Tuning an antibody Fv against human NOM1

The starting design is an antibody Fv that has no reliably predicted position on its target, human nucleolar MIF4G domain-containing protein 1 (NOM1). All structures and binding outcomes here are computed, and none has been measured.

Target sequence: KKHVKGLLNRLSEPNMASISGQLEELYMAHSRKDMNDTLTSALMGACVTASAMPSRLMMEHVLLVSILHHTVGIEVGAHFLEAVVRKFDAIYKYGSEGKECDNLFTVIAHLYNFHVVQSLLIFDILKKLIGTFTEKDIELILLMLKNVGFSLRKDDALSLKELITEAQTKASGAGSEFQDQTRIRFMLETMLALKNND

Starting Fv: VH: QVQLVQSGAEVKKPGSSVKVSCKASGGQFDIHAMHWVRQAPGQGLEWIGRIIPISDLANYNQKFKGRATITADKSTSTAYMELSSLRSEDTAVYYCARDRIYGNTFDIWGQGTLVTVSS VL: QIQLTQSPSSLSASVGDRVTITCSASQSIHYMYWYQQKPGKAPKAWIIQASSLESGVPSRFSGSGSGTDYTLTISSLQPEDFATYYCQQYYRYPLTFGGGTKVEIK

The predicted pose of the binder on its target:
């Protein structure tokens, strides 16, 4: 338990292979459930903080999950994703006073970029946010598109086009209730740029 | 140890509706997508749709949109699939299946529910 | 929607034979999934993400492929491998399955 936290505290891109190798050895020596519980708990503690986490540090932690997901087994990624989704849902519904929601959303984006989850999850999340269409939802949509927008277009340009159409429809129907139309326009401009950019 | 137990076989007349239940035990219910897949006698598998219980977000195969309704009750860990305006070609075994990791594989399947539509 | 064309639709082979089942997608996808189904039973996840065996699947099974073309191979067919095998894509909605390949022992 403390050994896993120690390995995570030292994690960086140059030592990724060594740390992942040591974690693989621990997986062979202990039950998978115990290792998944321990690793997920340590990663959640490192990545889900009230302060904004440095982008590279968060990426390195999620890359470790992706390596183990592919070398140890998909239960590594599944267990971590379950914790991330449950925490995100709680924070999204009840609010948080810091960057915890943004950090979790960024973790989900990295899980997609590192092939732990597929684009269908990202599109489902974006469709939900478009459906509720609050100011917070618009900021989360922009955060996701910043991290994965080009990857989404590369993977599924048709679904991206459908998403943009849904956003355009929602924006025209709900625009009178918003204090600041500028963020809605910026969201639509960002989506259109992703659709048209080669 | 996750198990999915479905409601029993049903015989229905054309034009009516059927609602099949799928109760989960032994694991997390709310964060795993629950899919519905059917199999007509002697034929292959056909995806109907799915729901994510924690978000109540459903997605349907367009072939069934307008006739199928997929819901989940988190308090009882039970998913439901209702198919209306039944026809003889809807005769099939209907399965619920859990998605282990979102957007991946169906790791746990219910035992299946035979729905027979005949006049 | 993405169509999956599975071949052959059925085959008969002897115990010990190498058996290969193919699945072609109408467009490029990231991963293929394979299910085994025995008569009267629900399908079981068998091969995930094109090549990873589900827990409990014998090592004589393997999967390979990328893009549009994927295979499931049984290196030495055993009597318990009698079943129908389905490929499945989870790349775009609606999720789709191949037509199935029924494997019979001679």
């Amino acid at each position: 338990k403390k050994h896993v936290k120690g390995l995570l505290n030292r994690l960086s891109e140059p030592n990724m292979a060594s740390i992942s190798g040591q974690l693989e050895e621990l997986y062979m020596a202990h039950s998978r459930k115990d290792m998944n519980d321990t690793l997920t708990s340590a990663l959640m503690g490192a990545c889900v903080t009230a302060s904004a986490m440095p982008s590279r540090l968060m990426m390195e932690h999620v890359l470790l999950v992706s390596i183990l997901h592919h070398t140890v087994g998909i239960e590594v990624g599944a267990h971590f994703l379950e914790a991330v989704v449950r925490k995100f849902d709680a924070i999204y519904k009840y609010g948080s006073e810091g960057k915890e929601c943004d950090n979790l959303f960024t973790v989900i984006a990295h899980l997609y970029n590192f092939h732990v989850v597929q684009s269908l999850l990202i599109f489902d999340i974006l469709k939900k946010l478009i459906g509720t269409f609050t100011e917070k939802d618009i900021e989360l949509i922009l955060l996701m598109l910043k991290n994965v927008g080009f990857s989404l277009r590369k993977d599924d340009a048709l679904s991206l086009k459908e998403l943009i159409t849904e956003a355009q429809t929602k924006a025209s129907g709900a625009g009178s209730e918003f204090q600041d139309q500028t963020r809605i326009r910026f969201m639509l401009e960002t989506m259109l740029a992703l659709k048209n950019n080669d | 140890q996750v198990q999915l137990v479905q409601s029993g076989a049903e015989v229905k007349k054309p034009g009516s509706s059927v609602k099949v239940s799928c109760k989960a035990s032994g694991g997390q219910f709310d964060i795993h997508a629950m899919h519905w897949v059917r199999q007509a006698p002697g034929q292959g598998l056909e995806w109907i749709g799915r729901i994510i219980p924690i978000s109540d977000l459903a997605n349907y195969n367009q072939k069934f949109k307008g006739r199928a309704t997929i819901t989940a009750d988190k308090s009882t860990s039970t998913a439901y699939m209702e198919l209306s305006s039944l026809r003889s070609e809807d005769t099939a075994v209907y399965y619920c299946a859990r998605d282990r990791i979102y957007g991946n594989t169906f790791d746990i399947w219910g035992q299946g529910t035979l729905v027979t539509v005949s006049s | 929607q993405i169509q999956l064309t599975q071949s052959p639709s059925s085959l008969s082979a002897s115990v010990g034979d190498r058996v290969t089942i193919t699945c072609s997608a109408s467009q490029s996808i990231h991963y293929m999934y394979w299910y085994q189904q025995k008569p009267g039973k629900a399908p079981k996840a068998w091969i995930i993400q094109a090549s990873s065996l589900e827990s409990g699947v014998p090592s004589r099974f393997s999967g390979s492929g990328s893009g549009t073309d994927y295979t499931l191979t049984i290196s030495s067919l055993q009597p318990e491998d009698f079943a129908t095998y389905y490929c499945q894509q989870y790349y775009r909605y609606p999720l789709t399955f191949g037509g199935g390949t029924k494997v019979e022992i001679k």

HC and LC mark the antibody's heavy and light chains, each numbered sequentially rather than by an antibody convention. Each round mutates the working design, meaning the best variant so far, and is judged against it.

Round 1 pairs HC H32A, in CDR-H1, with LC R92Y, in CDR-L3, and the result is a probable loss of predicted affinity. The first mutation cuts an imidazole side chain back to a methyl group, and the second trades a positive charge for an aromatic ring. Neither version of the Fv has a dependable pose, so contacts cannot explain the difference. The starting Fv remains the working design.

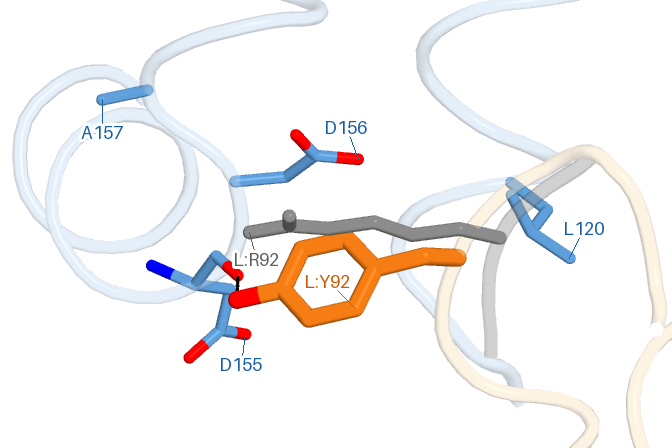
LC R92Y with target Leu120, Asp155 and Asp156, showing the old side chain in gray, the new one in orange and target residues in blue. Dashes in these pictures mark polar contacts in a single prediction; the text follows the consensus of the predictions, so the two can differ.

Round 2 combines HC Q28N and I31V, in CDR-H1, with the framework mutation LC I48Y: a far better binder, by prediction. The Fv now takes up a defined position on a largely helical face of NOM1. HC Asn28 hydrogen-bonds to target Glu82, HC Val31 rests against target Glu82, Val85 and Arg86, and LC Tyr48 lies on target Ile74.

Both HC mutations remove one carbon while preserving the side chain's character, which may let the loop sit closer to the helix. The three mutations arrive together, however, so none can take the credit alone. All are carried forward.

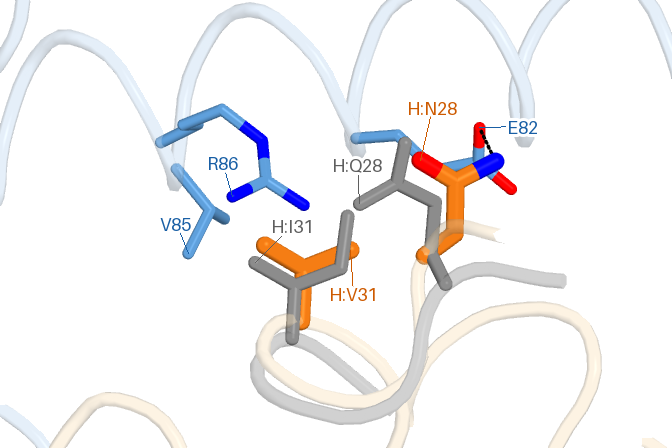
HC I31V and Q28N beside target Glu82, Val85 and Arg86.

Round 3 tests HC V31I with HC R100A, and this binder is modelled as much weaker than the working design. Before the change, HC Arg100 in CDR-H3 leans on target Ile74 and Glu75 and forms a salt bridge with the glutamate. Alanine has neither the reach nor the charge to do so, while isoleucine adds bulk where HC Val31 meets the helix. Either could explain why the pose becomes uncertain, and neither is kept.

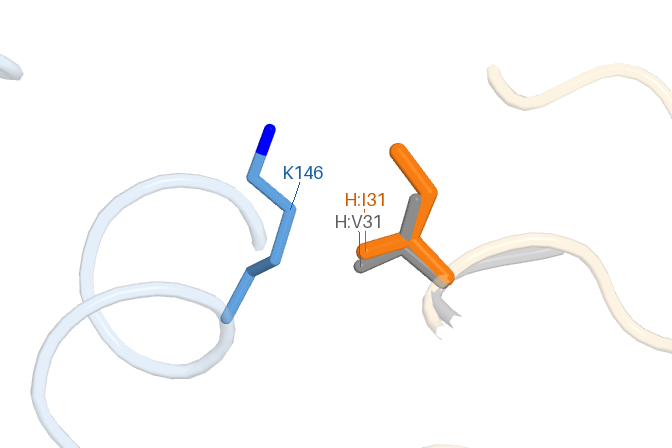
HC V31I with target Lys146, the old binder overlaid on the new pose.

In round 4, HC V31I with LC Y91D gives a large loss of predicted affinity. LC Tyr91, in CDR-L3, hydrogen-bonds to the backbone of target Asp155 in the working design, whereas the variant has no clear placement. A short, negative aspartate seems a poor match for a target loop carrying Asp155 and Asp156, but its effect cannot be separated from that of the isoleucine. The working design stands.

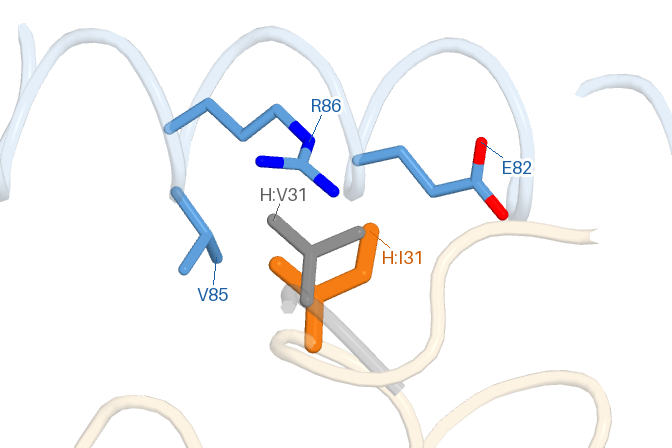
HC V31I beside target Glu82, Val85 and Arg86.

Round 5 joins HC V31I to HC Y102K: a far worse predicted binder. HC Tyr102, in CDR-H3, covers target Leu120 and Leu121 and hydrogen-bonds to target Asp124. Lysine could in principle pair with that aspartate, but it offers the leucines no broad ring. The variant cannot be placed reliably, either mutation may be responsible, and both are dropped.

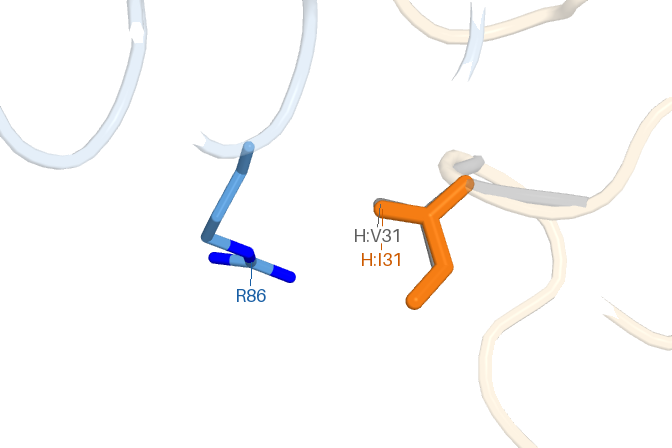
HC V31I with target Arg86, the old binder overlaid on the new pose.

In round 6, the binder with HC V31I and HC I101R is computed to be much weaker than the working design. HC Ile101, in CDR-H3, sits on a nonpolar patch made by target Gly77, Ala78 and Leu81, where burying a charged arginine would probably be costly. The defined pose again disappears, and the mutations are discarded.

Rounds 3 to 6 all share HC V31I, and every variant with isoleucine there, including the start, lacks a dependable pose. That makes the isoleucine a common suspect, so these rounds cannot establish that any of its partner mutations is harmful alone.

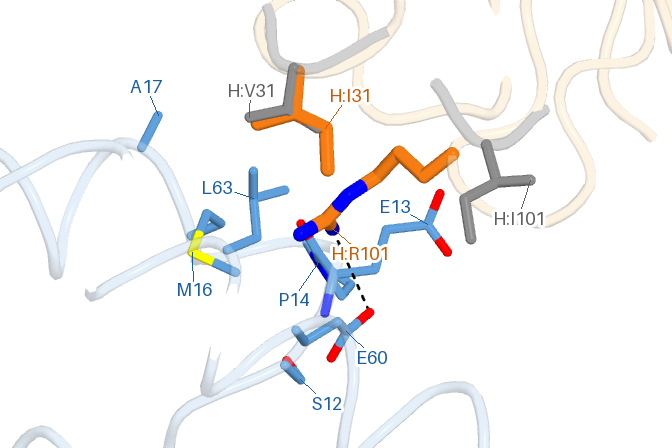
HC I101R and V31I with target residues including Glu13, Pro14, Met16 and Glu60, the old binder overlaid on the new pose.

Round 7 introduces HC L57I, in CDR-H2, and LC Q49Y, in CDR-L2, for a gain in predicted affinity. LC Gln49 only grazes target His70 and His115, whereas tyrosine lies against target His69 and hydrogen-bonds to it. HC Ile57 keeps the leucine's contact with target Asp124 and also reaches target Lys128. Elsewhere, a hydrogen bond from LC His30 to target Asp155 is lost. The added contacts appear to outweigh that loss, though each mutation's share is unknown. Both enter the working design.

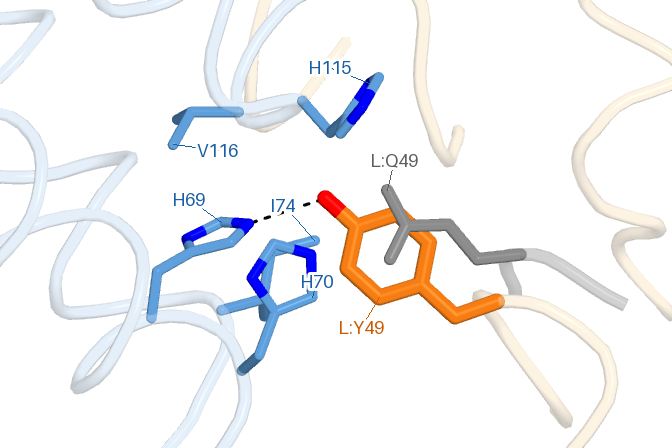
LC Q49Y among target His69, His70, Ile74, His115 and Val116.

Round 8 makes the single mutation HC D56H: a far worse binder in the prediction. HC Asp56, in CDR-H2, has no consistent contact with the target, yet with histidine the Fv has no settled pose. The contacts do not explain this. The aspartate may support the loop's shape or contribute a useful charge, so a residue without a direct partner is not necessarily free to change. It stays.

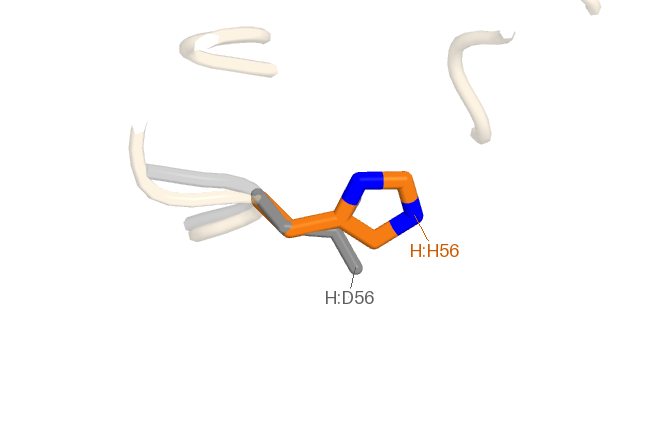
HC D56H with the old binder overlaid on the new pose and no target residue near enough to draw.

In round 9, the binder with HC V31Y is predicted to be much weaker than the working design. Valine fits against target Glu82, Val85 and Arg86, while the tyrosine variant cannot be positioned with confidence. This time the position is tested alone, and the result suggests that there is too little room for a large, rigid ring beside the helix. Valine is retained.

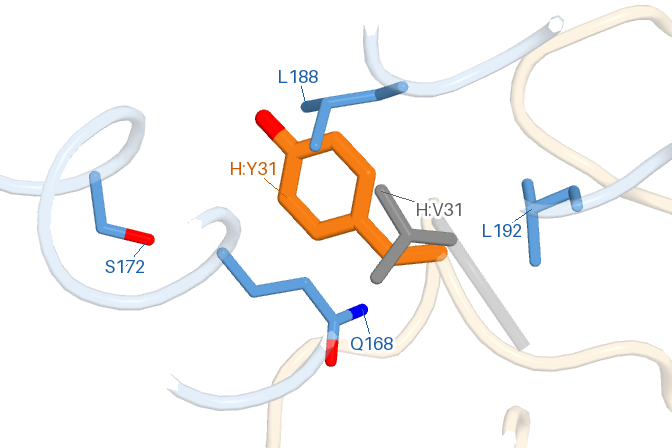
HC V31Y with target Gln168, Ser172, Leu188 and Leu192, the old binder overlaid on the new pose.

Round 10 tries HC N59T, in CDR-H2, and predicted affinity stays about level. Asparagine and threonine, both small and polar, each just brush target Asp124. Elsewhere, HC Ile101 picks up contact with target His69, while LC Glu54 comes near the like-charged target Glu75. These shifts may be minor or may cancel, and the working design keeps its asparagine.

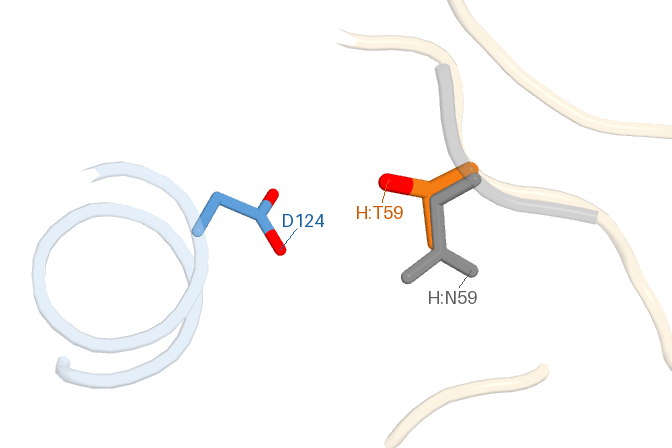
HC N59T beside target Asp124.

Round 11 brings HC S55F, also in CDR-H2: a far better predicted binder. The serine hydrogen-bonds through its backbone to target Lys128. Phenylalanine instead settles against target Val85 and Ile125, and neighbouring HC Asp56 takes over the backbone bond to the lysine. Covering those nonpolar side chains with an aromatic ring is a likely source of the gain.

The surroundings adjust too. HC Arg100 leaves target Ile74, meets target Ala78 and gains a salt bridge to target Glu82. HC Asn28 loses its hydrogen bond to that glutamate, and HC Val31 loses contact with target Val85. The mutation is carried forward.

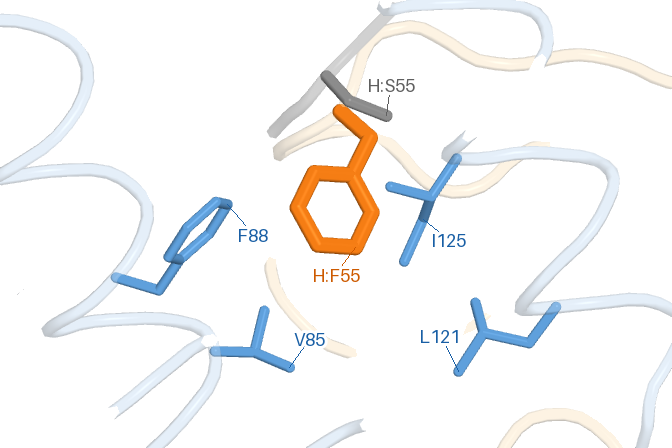
HC S55F among target Val85, Phe88, Leu121 and Ile125.

In round 12, the binder with HC V31Q, HC H32K and LC R92N is modelled as weaker than the working design. HC Gln31 keeps the valine's contacts with target Glu82 and Arg86, so a longer but flexible side chain can preserve the pose. HC Lys32 replaces the histidine's hydrogen bond to target Glu82 with a salt bridge. LC Arg92 bonds to the backbone of target Asp155 and forms a salt bridge with target Asp156, but asparagine manages only a hydrogen bond to the latter.

Although some contacts appear nearby, HC Arg100 loses its salt bridge to target Glu82, and HC Asn28 and Asp30 lose their bonds to target Arg86. The new charge pair seems not to repay those lost, and none of the mutations is kept.

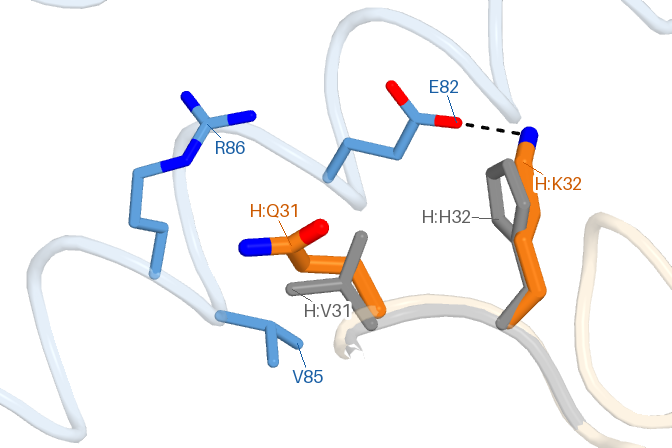
HC V31Q and H32K beside target Glu82, Val85 and Arg86.

Round 13 tests LC Y48Q, with roughly unchanged predicted affinity. Tyrosine rests on target Ile74, which glutamine only skims. Meanwhile, HC Asn28 and Val31 regain contacts with target Glu82 and Val85, and HC Ile101 trades target Leu81 for His69. The ring appears dispensable in this setting, which hints that the HC mutations mattered more in round 2. Tyrosine stays in the working design.

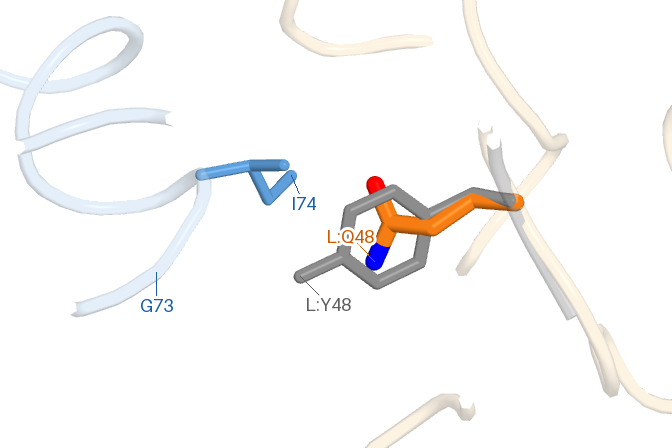
LC Y48Q beside target Gly73 and Ile74.

Round 14 combines HC D30Y, I57K and I101F: a far worse binder by computation. Tyrosine cannot reproduce the salt bridge from HC Asp30, in CDR-H1, to target Arg86. Lysine puts a positive charge where HC Ile57 touches target Asp124 and Lys128, and might be repelled by the latter. Phenylalanine may overfill the space HC Ile101 occupies against target Ala78 and Leu81. With no dependable pose and three simultaneous mutations, the cause stays open, and all are rejected.

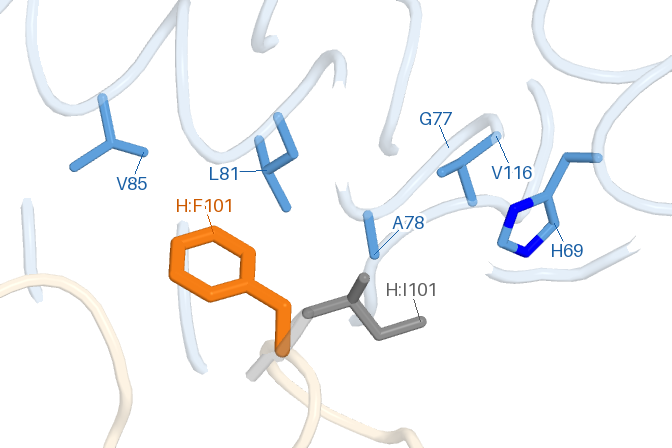
HC I101F with target residues including His69, Gly77, Ala78 and Leu81.

The best design overall is the one from round 11, carrying HC Q28N, I31V, S55F and L57I with LC I48Y and Q49Y. It has a confidently modelled interface and is predicted to bind far better than the start.

Final Fv: VH: QVQLVQSGAEVKKPGSSVKVSCKASGGNFDVHAMHWVRQAPGQGLEWIGRIIPIFDIANYNQKFKGRATITADKSTSTAYMELSSLRSEDTAVYYCARDRIYGNTFDIWGQGTLVTVSS VL: QIQLTQSPSSLSASVGDRVTITCSASQSIHYMYWYQQKPGKAPKAWIYYASSLESGVPSRFSGSGSGTDYTLTISSLQPEDFATYYCQQYYRYPLTFGGGTKVEIK

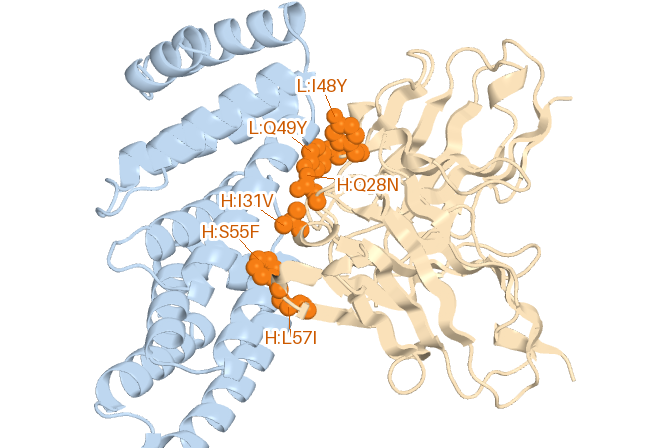
The whole final complex, with the target in pale blue, the binder in pale orange and side chains that differ from the start as orange spheres.

Against this face of NOM1, the predictions favor a nonpolar centre surrounded by matched polar groups. The clearest evidence supports a hydrophobic ring at HC 55, spanning target Val85 and Ile125. In the final model, HC Ile54, Ile101 and Tyr102 extend that cover over target Val85, Ala78, Leu81 and Leu121, while LC Tyr90 and Tyr93 meet target Leu120. LC Tyr49, against target His69, and HC Ile57, against target Asp124 and Lys128, are favored as a pair.

Around this centre, the model pairs HC Arg100, HC Arg50 and LC Arg92 with target Glu82, Asp124 and Asp156, respectively, and HC Asp30 with target Arg86, although none of these is tested alone. The predictions also favor a compact valine at HC 31 and aspartate at HC 56, while HC 59 tolerates threonine and LC 48 tolerates glutamine. They argue against tyrosine, and probably isoleucine, at HC 31, against histidine at HC 56, and more tentatively against breaking established salt bridges or putting charge into the nonpolar centre.